A lysine near the end of a short helix, with an aspartate and a glutamate close by in sequence, stood out in the site examined here. The target was an ArsR family transcriptional regulator from Bacillales, and the binder was an antibody Fv. All structures and effects on binding were computed, and none has been tested by experiment.

Target sequence: MLEHVTDQAGLKQAVKVYKALGEPTRLKIALLLTEERNLCCTDIKSKLESIAGSTLSHHLKQLTDCGLLEQRKDGTYVFFSVNREVARKYAPYLLD

Starting design: VH: QVQLQESGPGLVKPSQTLSLTCSFSGFSFTKSRLKIGWIRQPSGKGLEWLAYINRIDFKDYNPSLKSRLTISKDTSKNQVSLKITSVTAADTAVYFCARLKQRKDQYWGQGTLVTVSS VL: DIQMTQSTSSLSASVGDRVTITCRASQRIFNKLAWYQQKPGKAVKLLIYYATDLHSGVPSRFSGSGSGTDYTLTISSLQQEDFATYFCQQWRLLPFTFGQGTKLEIK

This is the structural model for those sequences.
Amino acid sequence: MLEHVTDQAGLKQAVKVYKALGEPTRLKIALLLTEERNLCCTDIKSKLESIAGSTLSHHLKQLTDCGLLEQRKDGTYVFFSVNREVARKYAPYLLD
Amino acid sequence: QVQLQESGPGLVKPSQTLSLTCSFSGFSFTKSRLKIGWIRQPSGKGLEWLAYINRIDFKDYNPSLKSRLTISKDTSKNQVSLKITSVTAADTAVYFCARLKQRKDQYWGQGTLVTVSS
Amino acid sequence: DIQMTQSTSSLSASVGDRVTITCRASQRIFNKLAWYQQKPGKAVKLLIYYATDLHSGVPSRFSGSGSGTDYTLTISSLQQEDFATYFCQQWRLLPFTFGQGTKLEIK
Repeated sequence: MLEHVTDQAGLKQAVKVYKALGEPTRLKIALLLTEERNLCCTDIKSKLESIAGSTLSHHLKQLTDCGLLEQRKDGTYVFFSVNREVARKYAPYLLD
Repeated sequence: QVQLQESGPGLVKPSQTLSLTCSFSGFSFTKSRLKIGWIRQPSGKGLEWLAYINRIDFKDYNPSLKSRLTISKDTSKNQVSLKITSVTAADTAVYFCARLKQRKDQYWGQGTLVTVSS
Repeated sequence: DIQMTQSTSSLSASVGDRVTITCRASQRIFNKLAWYQQKPGKAVKLLIYYATDLHSGVPSRFSGSGSGTDYTLTISSLQQEDFATYFCQQWRLLPFTFGQGTKLEIK
């Protein structure tokens, strides 16, 4: 699914996305966020069985750091959404 | 046109397993980001959400009932099923299946009454 | 669990009246709220999603408003076919809870 790998930055981005999605819980989080936008950590935790808050935060950070998730603050809440451009480019299965 | 129809046993004895089937037409469960699930309504009372299942087998259950519920799908038959184990009189209700696509495109069946009685 | 409270269980009104039905959540739900109409013997209908967005095919006399924990369904000019029971539902957190319903009856 790489159309044009014209520099090292594009290849590094692709590797980060693949590594982030190469873990079952992170893939499940990404799929959940394609179904319903703008979920906060509490919302996501409520849909996952028996996950510690710190573990979930670590997974969300890895998905955000690779560029697959975006954050938006609303008061004390942080909401997550899939970056659809990144997903379309590197992980189109998520949008299927 | 989207249609959903519930079918069930009508009458179930206490302690048995209640099995419900939602048969649907007018859409493909495999081609869209859809959820199909179950809501029930005891006589003269409010609605209680039970479970949803999506095309990739993600399942959401009402936590208070989770140990007794099993939702499954058979995409070749255009059906979604719900089982409720160890039923009591409290499980007597009208059971609805519903399809939702995101939050803006929902269709409900007409409902089927299930009575739990000796 | 997020509790959804509809303060009025039954409401009497006449055709042509403006009717307001309220729904309160026990915590913030970020407009993740739907309004439904239920008539005996008929399928439940979605009226409003995301607190304010009118579902396709729903008459424009229906509208939704609110934010935070307080939400309102308004029927601007009640019609004969609007006599039904109305439920709110939140879908922020599992379980996706409903209000207990408000039955709208003809005076």

Binder residues carry the prefix H: (heavy chain) or L: (light chain), and target residues carry none. Numbering is sequential along each chain.

## Mutant 1: L:W91L

The substitution L:W91L, in CDR-L3, left predicted binding about the same. It exchanged a large aromatic ring for a smaller aliphatic group, but neither version of the Fv could be placed reliably on the target. The starting design remained the current lead.

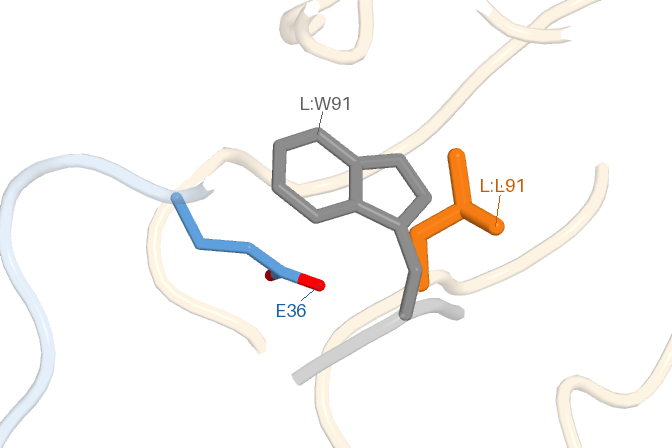
L:W91L beside target E36, with the old side chain in gray, the new one in orange and the target in blue. Here and below, any dashes link polar atoms that lie close in one sampled model; the text follows the consensus of the predictions, so the two can differ.

## Mutant 2: L:Y50N

Predicted binding was essentially unchanged by L:Y50N. With a small amide replacing this CDR-L2 ring, the binding mode was still uncertain, and the tyrosine was retained.

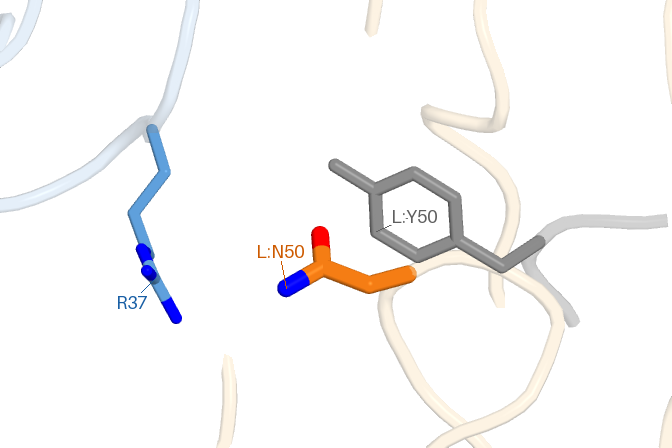
L:Y50N beside target R37.

## Mutant 3: H:R103I, L:L93I and L:F96W

Combining H:R103I in CDR-H3 with L:L93I and L:F96W in CDR-L3 made predicted binding weaker. No dependable model of the complex was available to explain the decline, and all three substitutions were discarded.

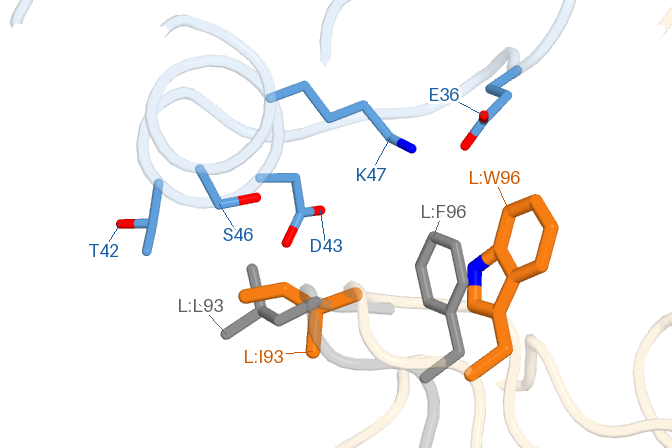
L:L93I and L:F96W with target E36, T42, D43, S46 and K47.

## Mutant 4: H:I56F and L:L94I

With H:I56F and L:L94I, predicted binding was stronger, and a well-defined complex emerged. In CDR-H2, H:F56 rested against the helical target residue L31, a natural hydrophobic partner for an aromatic ring. In CDR-L3, L:I94 only grazed S46 and K47. The two contributions could not be separated, and the double mutant became the current lead.

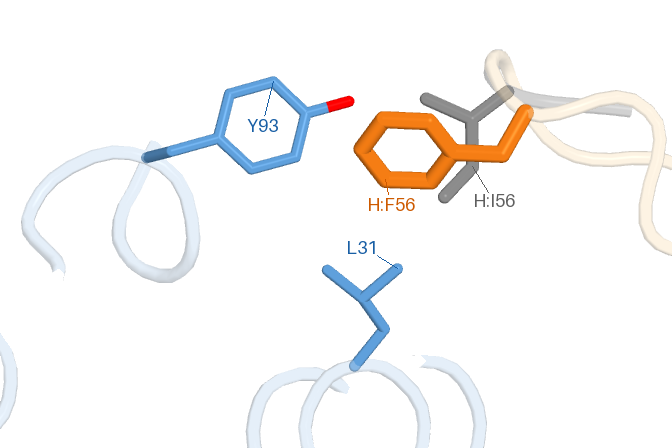
H:I56F with target L31 and Y93.

## Mutant 5: H:D60Q

The single CDR-H2 substitution H:D60Q gave far stronger predicted binding. The aspartate had formed a salt bridge with K47, whereas the glutamine hydrogen-bonded to that residue's backbone. An amide can donate a hydrogen bond to a main-chain carbonyl, which a carboxylate cannot.

Elsewhere, L:W91 gained a backbone hydrogen bond to K47, and L:R92 settled against D43. The positive charge near K47 was now L:K32 instead of H:K35, while H:Q102 lost its bond to the T34 backbone and H:R103 its salt bridge with E36. The benefit may therefore have come from a better seating of the whole Fv around K47. This substitution was carried forward.

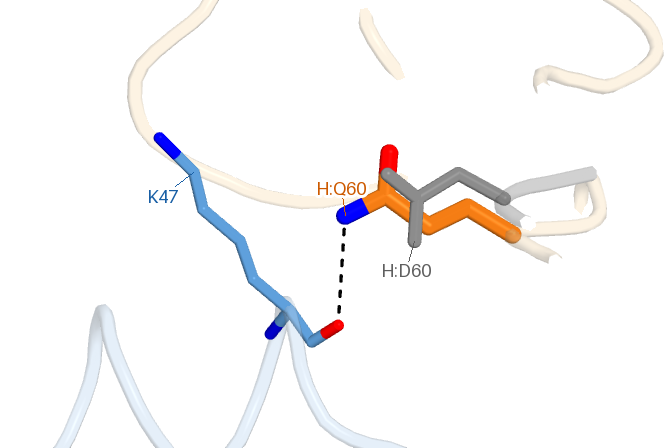
H:D60Q beside target K47.

## Mutant 6: H:R33N and H:Y61N

Together, H:R33N and H:Y61N made little difference to predicted binding. In CDR-H1, H:R33 had lain against E35, whereas the asparagine hydrogen-bonded to T34 and the L94 backbone. In CDR-H2, H:N61 gave up the tyrosine's marginal contact with E49. H:Q102 and H:R103 gained contacts with E35 and E36, respectively, but H:N54 lost its hydrogen bond to E35 and H:K66 its salt bridge with E49. Gains and losses apparently balanced, and neither substitution was kept.

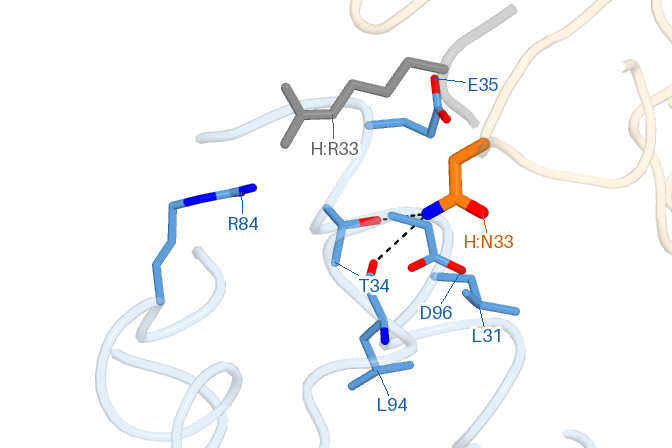
H:R33N with target residues including T34, E35 and L94.

## Mutant 7: L:L93R and L:I94S

Predicted binding became far weaker with L:L93R and L:I94S. In the current lead, L:L93 packed against T42 and D43, while L:I94 lay against K47 and made a backbone hydrogen bond to S46. The arginine kept the T42 packing and added a hydrogen bond to it and a salt bridge with D43. The serine, however, merely brushed S46, and L:F96 also lost contact with K47. New polar bonds seemingly failed to compensate for lost nonpolar packing, although neither substitution could be blamed alone. Both were dropped.

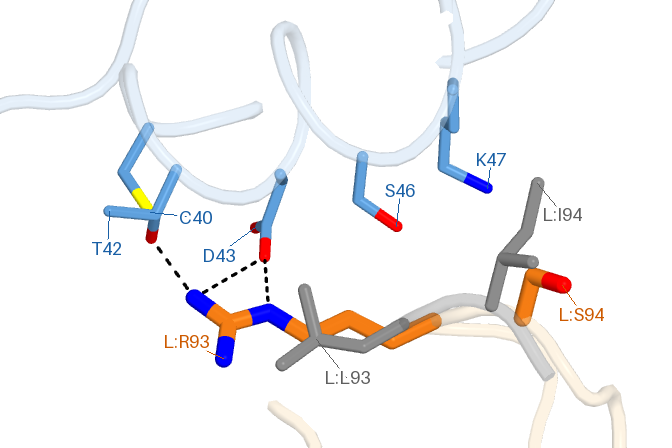
L:L93R and L:I94S with target C40, T42, D43, S46 and K47.

## Mutant 8: L:L93Y

On its own, L:L93Y made predicted binding much weaker. The leucine had fitted against T42 and D43, but with tyrosine the Fv no longer had a reliable position on the target. The rigid ring may have been too bulky for this helical surface, and leucine was retained.

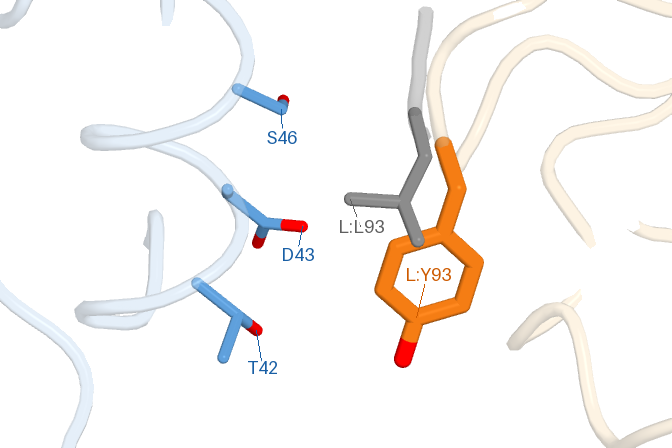
L:L93Y with target T42, D43 and S46.

## Mutant 9: H:K35R, H:R103S and L:W91H

The mutant bearing H:K35R, H:R103S and L:W91H roughly matched the current lead in predicted binding. In CDR-H1, arginine preserved the lysine's salt bridge with E36. L:H91 kept the backbone hydrogen bond to K47, and neither H:R103 nor H:S103 engaged the target steadily. These conserved interactions probably explained the tolerance. A new salt bridge between L:D53 and R37 brought no evident net gain, and the mutant was set aside.

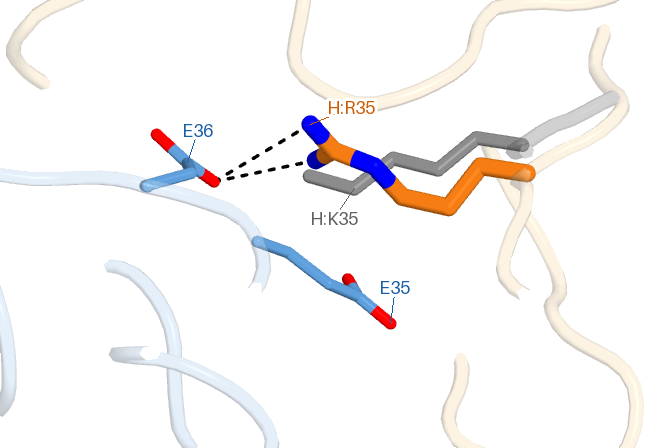
H:K35R with target E35 and E36.

## Mutant 10: H:Q60D, H:R103E and L:R92H

Introducing H:Q60D, H:R103E and L:R92H led to far weaker predicted binding, and the complex could no longer be modelled with confidence. The mutant removed both the glutamine that bonded to the K47 backbone and the arginine that packed and formed a salt bridge with D43. It also made the Fv more negative opposite a site with several acidic residues. Reversal of H:D60Q plausibly contributed, but its share was not isolated. The current lead stood.

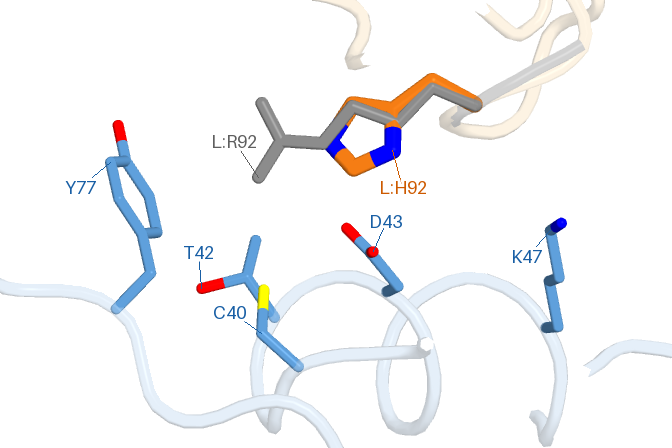
L:R92H, with the mutant laid onto the earlier design's pose, near target C40, T42, D43, K47 and Y77.

## Mutant 11: H:R33N and L:L93S

When H:R33N was paired with L:L93S, predicted binding was much weaker. H:N33 again bonded to T34 and the L94 backbone, and it maintained packing against E35. L:S93 lost the leucine's hold on T42 and D43 and only skimmed S46 and K47. H:Q60 also lost its bond to K47, and H:F58 its contact with L31. Because H:R33N had been tolerated in mutant 6, the small, polar serine was the likelier cause. Neither substitution was adopted.

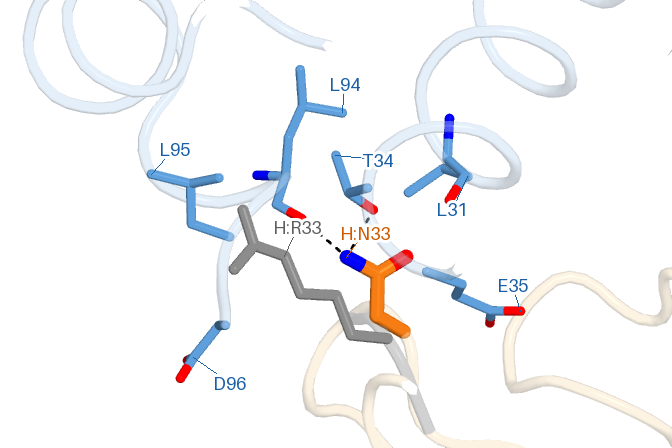
H:R33N, with the old binder laid onto the new pose, near target residues including T34, E35 and L94.

## Mutant 12: L:L93M

Weaker predicted binding followed L:L93M. Methionine packed against T42 and S46 instead of T42 and D43, and H:R33 gained a hydrogen bond to the L95 backbone. These contacts did not clearly explain the loss, although a flexible, unbranched chain may have been costlier to hold in place. Leucine stayed.

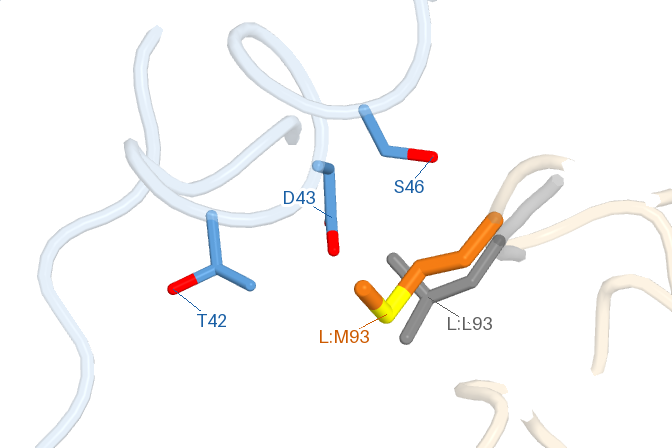
L:L93M with target T42, D43 and S46.

## Mutant 13: H:R55K

H:R55K had no appreciable effect on predicted binding. At this CDR-H2 position, both residues offered a positive charge and made only glancing contact with D96, so the interface probably changed little. The arginine was kept.

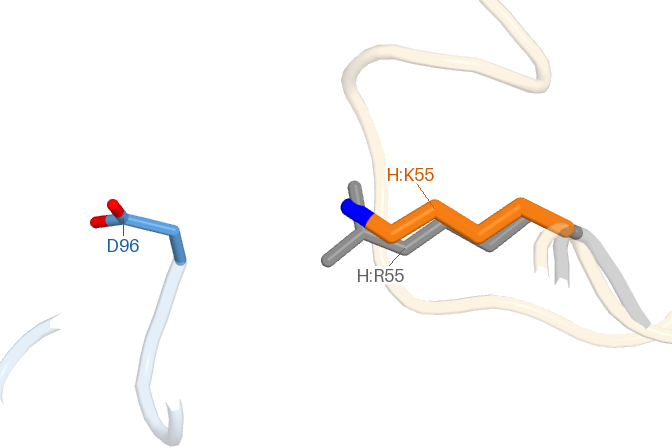
H:R55K beside target D96.

## Mutant 14: L:L93T

Predicted binding was far weaker after L:L93T. Threonine lay against S46 rather than T42 and D43, and L:F96 no longer packed against K47. A shorter, more polar side chain may have been unable to seat CDR-L3 as leucine did. The current lead was unchanged.

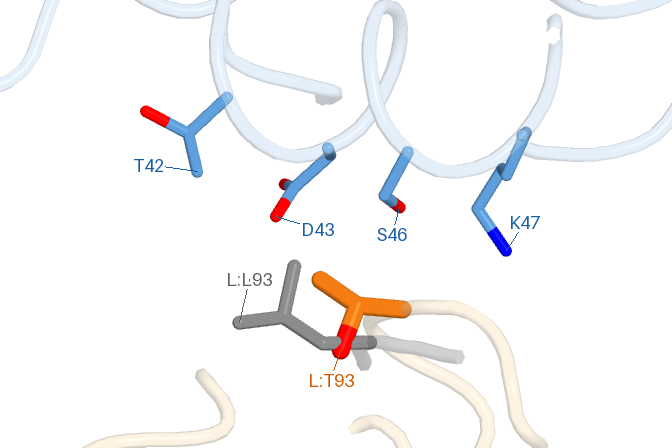
L:L93T with target T42, D43, S46 and K47.

## Mutant 15: H:R33N, H:K35R and H:N54W

The combination of H:R33N, H:K35R and H:N54W produced stronger predicted binding. Where H:R33 had rested on E35, H:N33 hydrogen-bonded to the backbones of Y93 and L94, packed against D96 and formed a main-chain hydrogen bond with it. H:R35 kept the salt bridge with E36 and added packing. In CDR-H2, H:W54 traded the asparagine's hydrogen bond to E35 for packing against L32 and E35.

H:K101 also bonded to the D96 backbone and H:Q102 engaged E35, while L:L93 lost contact with D43 and L:K32 was no longer near the like charge of K47. The indole may have covered nonpolar surface while the short asparagine suited the target's C-terminal backbone. H:N54W was never tested alone, however, so the gain belonged to the set, and all three were kept.

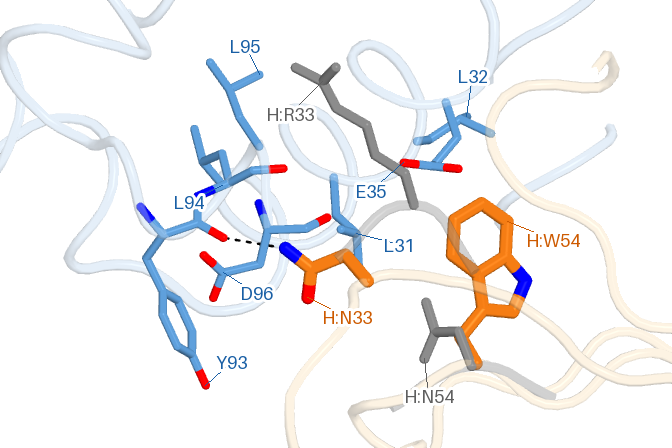
H:R33N and H:N54W, with the old binder laid onto the new pose, near target residues including L32, E35, Y93, L94 and D96.

## The resulting design

Mutant 15 was the best design overall, with a confidently modelled interface and far stronger predicted binding than the start. It carried H:R33N, H:K35R, H:N54W, H:I56F, H:D60Q and L:L94I.

Final design: VH: QVQLQESGPGLVKPSQTLSLTCSFSGFSFTKSNLRIGWIRQPSGKGLEWLAYIWRFDFKQYNPSLKSRLTISKDTSKNQVSLKITSVTAADTAVYFCARLKQRKDQYWGQGTLVTVSS VL: DIQMTQSTSSLSASVGDRVTITCRASQRIFNKLAWYQQKPGKAVKLLIYYATDLHSGVPSRFSGSGSGTDYTLTISSLQQEDFATYFCQQWRLIPFTFGQGTKLEIK

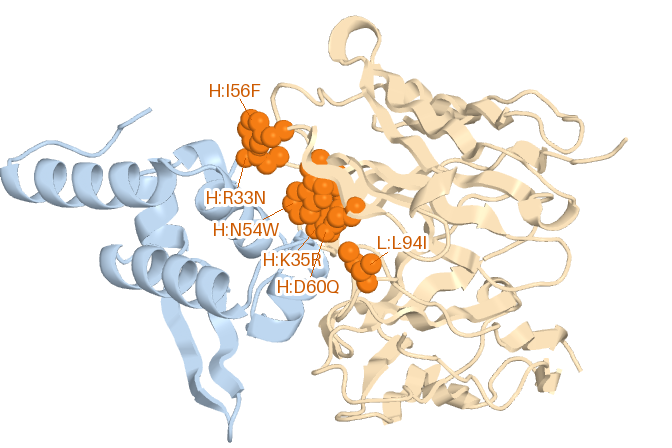
The whole final complex, with the target in pale blue, the binder in pale orange and side chains that differ from the start as orange spheres.

The predictions favored a binder that enclosed K47 with packing and backbone hydrogen bonds. Glutamine at H:60 was much preferred to aspartate, despite the salt bridge that aspartate offered, and L:W91, L:I94 and L:F96 completed the enclosure. Against the adjoining surface at T42, leucine at L:93 outperformed every alternative tried.

On the heavy chain, the favored design placed aromatic side chains at H:54, H:56 and H:58 against target L32, L31 and L48, respectively, and a short amide at H:33 against the C-terminal backbone. Basic residues met the target's acids, with H:R35 and H:R103 at E36, L:R92 at D43, H:K66 at E49 and H:R55 at D96, although their individual worth was not established.

The predictions argued against putting an aromatic, small polar or more flexible residue at L:93, trading CDR-L3 packing for extra polar bonds, or adding negative charge to the loops facing this site.